# Changing a minibinder against ferrous iron transport protein A

The binder covered a hydrophobic patch on ferrous iron transport protein A from Flavobacteriaceae. Leucines, a methionine, a phenylalanine and a proline formed this surface, bordered by polar side chains, exposed backbone and the target's C-terminal tail.

Target sequence: MFEFFFYCLFLQCELNLNKVNTTLDLLKRNEKGVIADFDMHKVPLKLLEMGCLPGNAVELLEVAPLGDPIYFCINDTHLSIRKELAREIVVSLEGDLK

The 93-residue binder met the patch with its third and fourth helices.

Starting binder: DHRIEAAIIILKFYKRKLLAPGGGLSLRDVNKIARMARRIIKSVDVSEQLKRITAKSIRELEDAKRNRKSNQHIANKITALIFLMKLIRSRLQ

Modelled complex:
């Protein structure tokens, strides 16, 4: 029993070693990320339908002249996302989650 | 809503199995996940939009396995399904 719990704790620790989180509004042009878990109640279903889901790859395409909206490629779909909404969407910069 | 809680637990189990050292999921494992998830969306009283989003996510998992994508890519598709099951659970409360 204790050996199983220790093994589970060890795996969880290793999974966290290379994790760096940011938000979509702070993603930089040279960074690629994977959308991480976020508050499902703060994001409209339309955005989920277009592919803004945890696990999907995301890349910055362009930022409008005034900094809003921000254009992303998510799951091969080009999306424009308002900066205030982009702040609610968490991104892991290490790419793949373990 | 014991079925949705069970589905979340089962999805987390398969994700851990997939990502364990030397791990993986068979096509049979993926088919079991897909069948489970499809039965849930058929039986729950949530919007058709949420059912469509979930059905698309199931197809993406199946396609990832069929196209021999990496274990991490398949795990990312399972992560999306877990998120969607939690959303369905929230809408049924």
């Amino acid at each position: 029993m204790f050996e199983f719990f220790f093994y589970c704790l060890f795996l969880q620790c290793e999974l966290n070693l290379n994790k760096v989180n940011t938000t979509l509004d702070l993603l930089k042009r040279n960074e690629k990320g994977v959308i991480a878990d976020f508050d499902m109640h703060k994001v409209p279903l339309k955005l989920l339908e277009m592919g803004c889901l945890p696990g999907n790859a995301v890349e910055l395409l362009e930022v409008a002249p005034l900094g809003d909206p921000i254009y992303f490629c998510i799951n091969d779909t080009h999306l424009s996302i308002r900066k205030e909404l982009a702040r609610e969407i968490v991104v892991s910069l290490e790419g793949d989650l373990k | 809503d014991h079925r949705i809680e069970a589905a979340i637990i089962i999805l987390k189990f398969y994700k851990r199995k997939l990502l364990a050292p030397g791990g993986g999921l068979s096509l049979r494992d993926v088919n079991k996940i897909a069948r489970m998830a499809r039965r849930i969306i058929k039986s729950v009283d949530v919007s058709e939009q949420l059912k469509r989003i979930t059905a698309k996510s199931i197809r993406e998992l199946e396609d990832a396995k069929r196209n021999r994508k990496s274990n991490q890519h398949i795990a990312n598709k399972i992560t999306a399904l877990i998120f969607l099951m939690k959303l369905i659970r929230s809408r049924l409360q």

All structures and binding effects here were model predictions, and experiments might show otherwise. Each variant was compared with the parent sequence, meaning the best design up to that point.

## S to Y at position 90

Binder S90, on helix 4, hydrogen-bonded to target H41. Changing it to Y was expected to lower affinity. The tyrosine rested against H41 without that bond, suggesting that ring contact was a poor substitute.

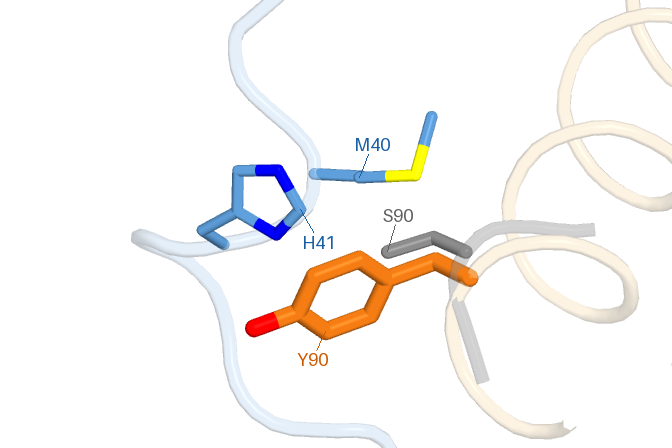
S (gray) to Y (orange) at position 90, with target M40 and H41 in blue. In every panel, a dashed line is a polar contact in that particular model; a bond that most other predictions lack is treated as absent in the text.

## L to F at position 84

Binder L84, on helix 4, lay against target L53. With F there, the binder was predicted to grip far more loosely than the parent sequence. No reliable bound arrangement emerged; perhaps the rigid ring could not fit the leucine's space.

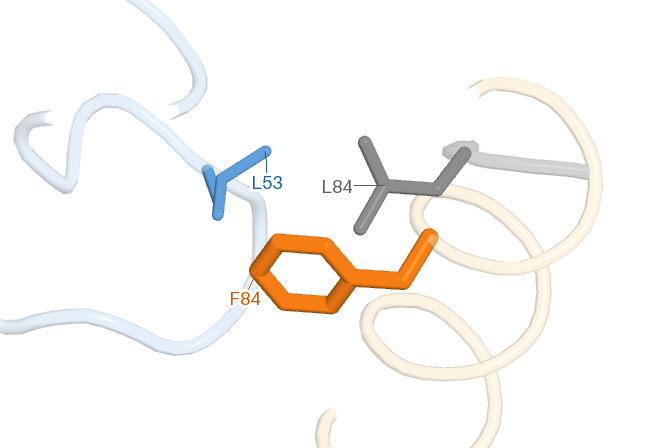
L to F at position 84, with target L53.

## F to K at position 83

Binder F83, on helix 4, nestled among target F38, M40, L48, L53 and P54. The change to K was predicted to make a much poorer binder. The complex could not be modelled with confidence, plausibly because a charge replaced the ring in hydrophobic surroundings.

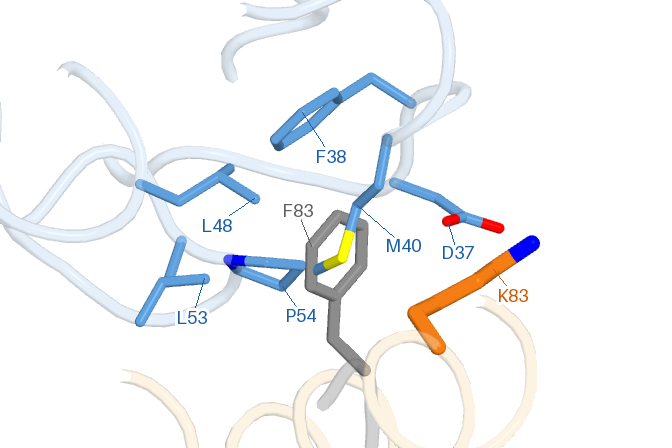
F to K at position 83, with target F38, M40, L48, L53 and P54.

## N to H at position 76

Binder N76, on helix 4, touched target G55 and hydrogen-bonded to its backbone. The change to H greatly hindered computed binding. Histidine kept both interactions, so the contacts did not explain the loss.

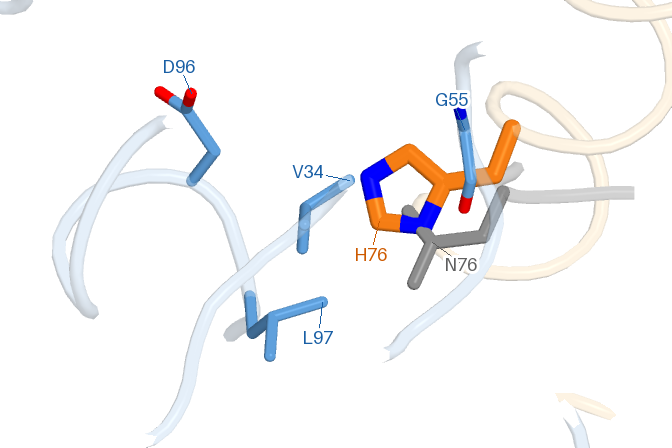
N to H at position 76, with target V34, G55, D96 and L97.

## A to P at position 80

Binder A80, on helix 4, touched target L53 and shared a backbone hydrogen bond with target P54. The P variant was a comparable predicted hit to the parent sequence and was not kept. Proline, which lacks an amide hydrogen, retained the L53 contact but lost the bond. Binder K77 also lost its bond to target N56, so neither bond appeared essential.

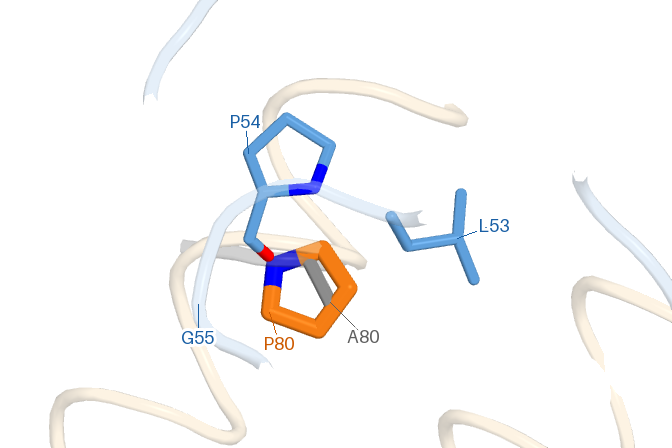
A to P at position 80, with target L53, P54 and G55.

## L to A at position 18

Binder L18, on helix 1, had no lasting contact with the target. For the A variant, binding was expected to be stronger, and it became the parent sequence. Alanine made no consistent contact either, and binder S90 lost its bond to target H41, leaving the gain unexplained. An indirect effect on helix packing was one possibility.

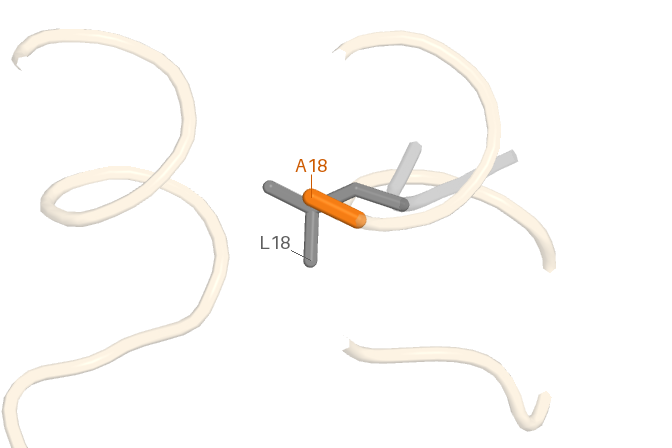
L to A at position 18, with no target residue close enough to draw.

## D to E at position 29

Binder D29, on helix 2, made no persistent target contact. Changing it to E was expected to leave affinity intact, and D stayed. Glutamate likewise found no regular partner, and preserving the charge outside the interface probably altered little. Binder K56 lost a hydrogen bond to the backbone of target E49, at no apparent cost.

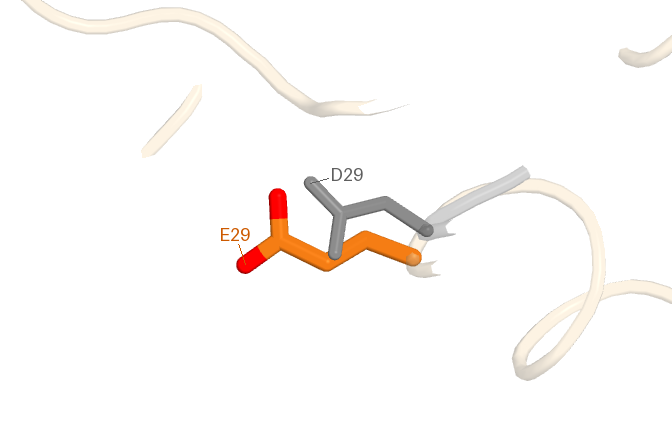
D to E at position 29, with no target residue close enough to draw.

## E to Y at position 60

Binder E60, on helix 3, hydrogen-bonded to target N75. Once it became Y, the modelled grip was far looser than that of the parent sequence. Tyrosine only grazed N75, and binder K56 lost its bond to target E49. The bulky ring probably could not meet the asparagine's amide as the carboxylate had.

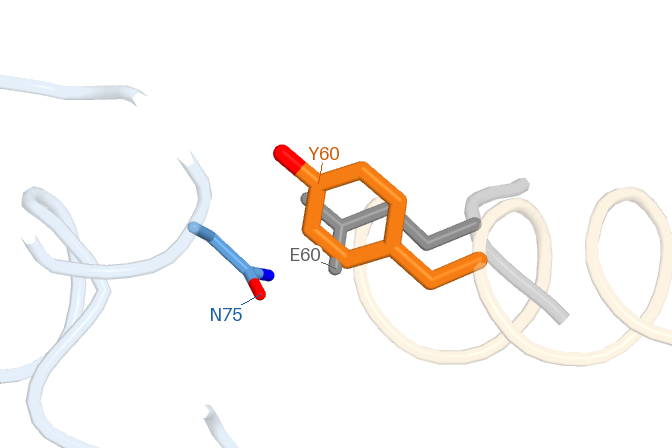
E to Y at position 60, with target N75.

## Q to F at position 49

Binder Q49, on helix 3, touched target L45 and hydrogen-bonded to target E49. The change to F was predicted to leave a much poorer binder. The ring contacted target L45, K46 and E49 but offered no hydrogen bond, probably leaving the glutamate's charge less well satisfied.

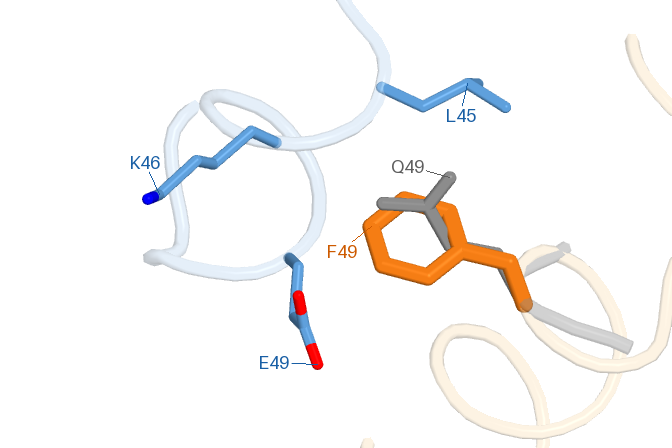
Q to F at position 49, with target L45, K46 and E49.

## L to F at position 87

Binder L87, on helix 4, leaned on target M40. The change to F hindered predicted binding. The ring kept that contact and also reached target L45 and L48, so lost contact was not the explanation; it may have crowded the patch.

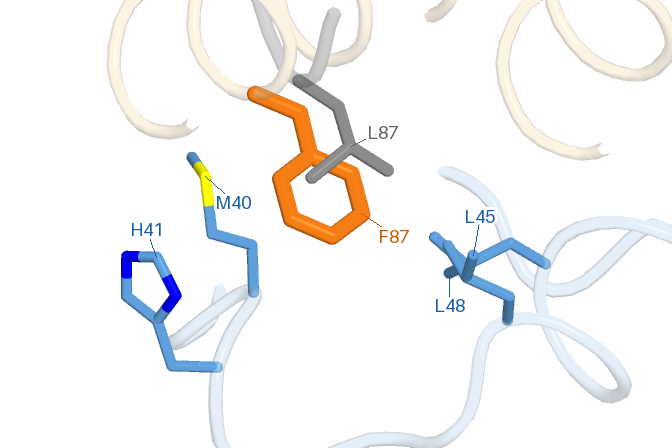
L to F at position 87, with target M40, H41, L45 and L48.

## F to M at position 83

Binder F83 spanned the hydrophobic patch, including target F38, M40 and L53. The M variant was a far weaker predicted hit than the parent sequence. Its placement on the target was uncertain, suggesting that a flexible hydrophobic chain could not stand in for a broad, flat ring.

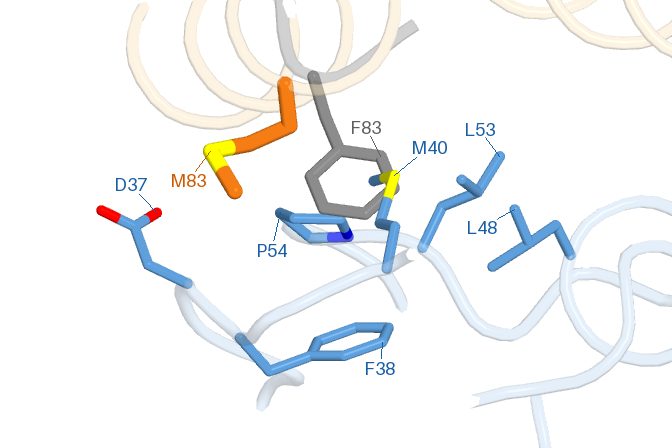
F to M at position 83, with target F38, M40, L48, L53 and P54.

## Q to Y at position 49

Binder Q49 lay against target L45 while bonding to target E49. For the Y variant, binding was expected to be weaker than for the parent sequence. Tyrosine touched both and kept a hydrogen bond to E49. That may explain why it cost less than phenylalanine, although slender glutamine apparently fitted better than either ring.

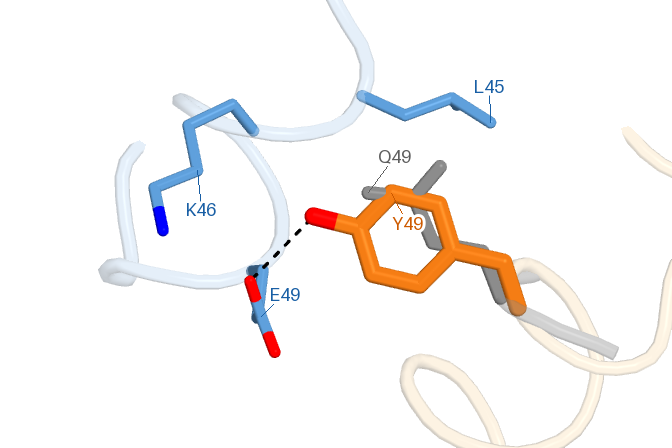
Q to Y at position 49, with target L45, K46 and E49.

## Q to N at position 72

In this parent sequence, binder Q72 on helix 4 only brushed target D96. Changing it to N was expected to leave affinity about the same, and Q stayed. The shorter amide had no lasting contact, and binder N76 lost its bond to target G55. Neither interaction seemed to contribute much here.

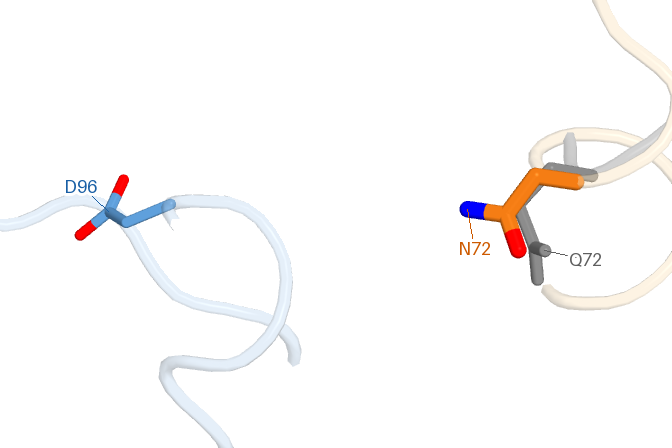
Q to N at position 72, with target D96.

## F to Y at position 83

Binder F83 touched target L48 and L53 as well as F38, M40 and P54. With Y in its place, the predicted grip was far looser. Tyrosine lost both leucines, perhaps because the ring shifted to avoid burying its hydroxyl.

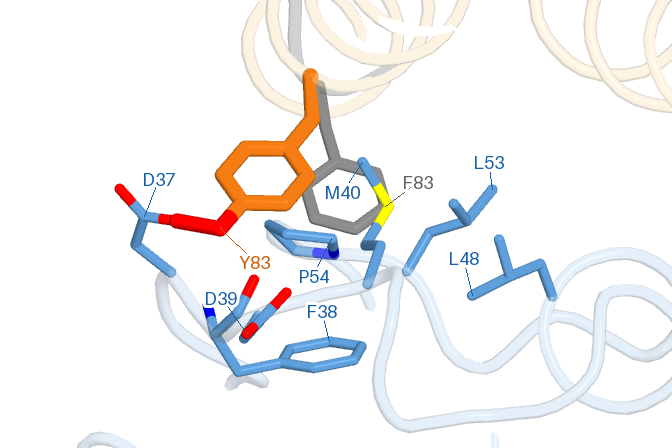
F to Y at position 83, with target F38, M40, L48, L53 and P54.

## K to V at position 86

Binder K86, on helix 4, made glancing contact with target D37 and M40. The change to V was predicted to produce a much poorer binder. Valine settled against M40 but no longer reached D37. Lost charge attraction, or valine's low preference for helices, may have been responsible.

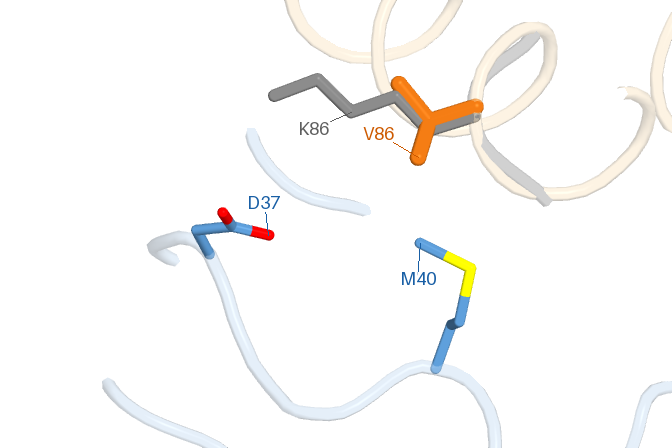
K to V at position 86, with target D37 and M40.

## T to R at position 79

Binder T79, on helix 4, touched target P54 and L97. The change to R helped predicted binding and joined A18 in the parent sequence. Arginine kept those contacts, reached target K98, and hydrogen-bonded to the backbone of L97 and K98. Binder Q72 also engaged target D96 and the L97 backbone, while binder K56 lost its bond to target E49. Arginine's long reach and hydrogen-donating guanidinium group probably secured the target's tail.

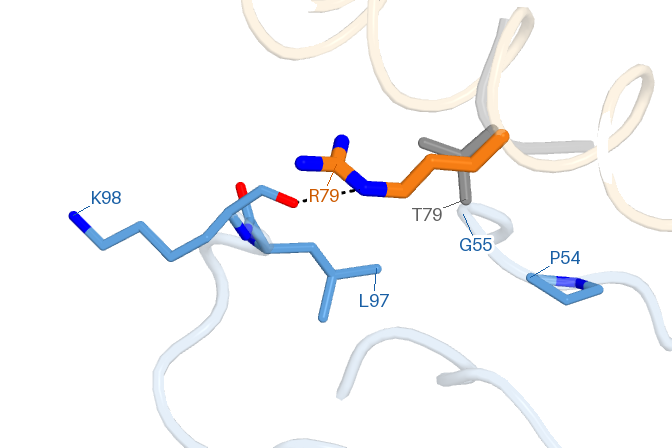
T to R at position 79, with target P54, G55, L97 and K98.

## R to K at position 79

Binder R79 lay on target P54 and bonded to target L97 and K98. The K variant was a weaker predicted hit than the parent sequence. Lysine retained only P54, and binder Q72 lost its hold on the tail. Positive charge alone was apparently insufficient.

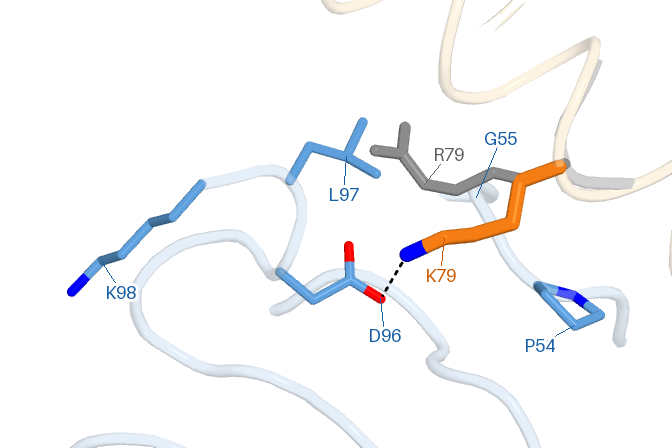
R to K at position 79, with target P54, D96, L97 and K98.

## F to I at position 83

Binder F83 still sat among target F38, M40, L48, L53 and P54. For the I variant, binding was expected to be far weaker. Isoleucine reached only F38 and P54, and binder A80 lost its backbone bond to P54, although binder Q72 gained contact with target L97. The short, branched chain probably left the patch underfilled.

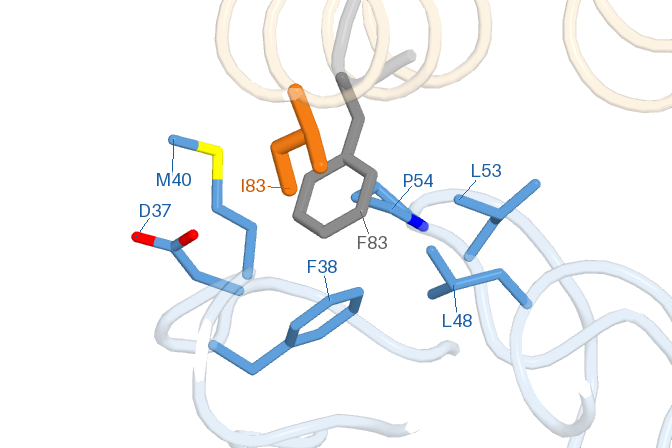
F to I at position 83, with target F38, M40, L48, L53 and P54.

## R to S at position 79

Binder R79 stretched from target P54 to the tail. Changing it to S was expected to lower affinity. Serine scarcely reached P54, and binder Q72 lost its bond to target L97. The side chain was probably too short to hold the tail.

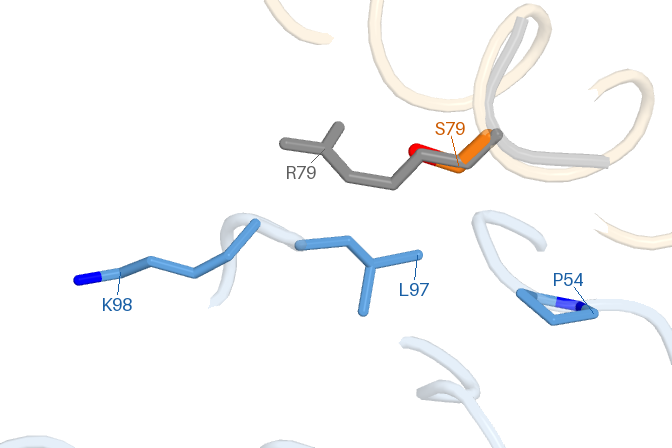
R to S at position 79, with target P54, L97 and K98.

## The final design and what the target favored

The best design combined L to A at position 18 with T to R at position 79. It had a confidently modelled interface and was predicted to bind far better than the starting binder.

Final binder: DHRIEAAIIILKFYKRKALAPGGGLSLRDVNKIARMARRIIKSVDVSEQLKRITAKSIRELEDAKRNRKSNQHIANKIRALIFLMKLIRSRLQ

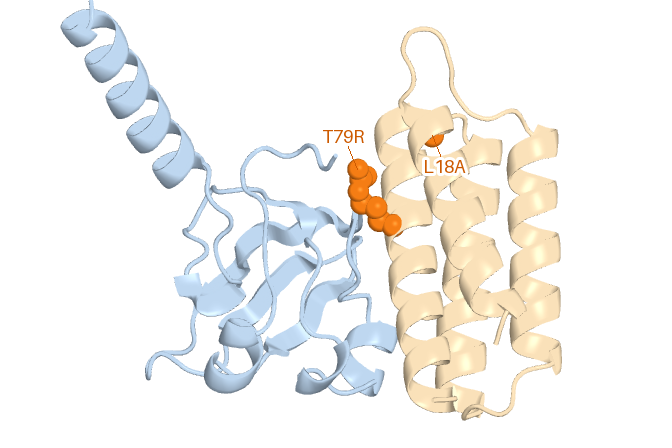
The final complex, with the target pale blue, the binder pale orange and the changed side chains as orange spheres.

The predictions favored phenylalanine at binder position 83, on the target's hydrophobic patch, where charged, flexible, branched and hydroxyl-bearing replacements all fared much worse. Beside it, they preferred leucine to phenylalanine at positions 84 and 87.

Around that core, they favored polar binder residues of suitable shape and reach: Q49 for target E49, E60 for target N75, N76 against target G55, K86 near target M40, and R79 for the backbone of the tail. Alanine at position 18 was favored for reasons the contacts did not reveal, while positions 29, 72 and 80 tolerated the changes tried.

The predictions argued against adding aromatic bulk at positions 49, 60, 76, 84, 87 and 90, even where a ring touched more of the target.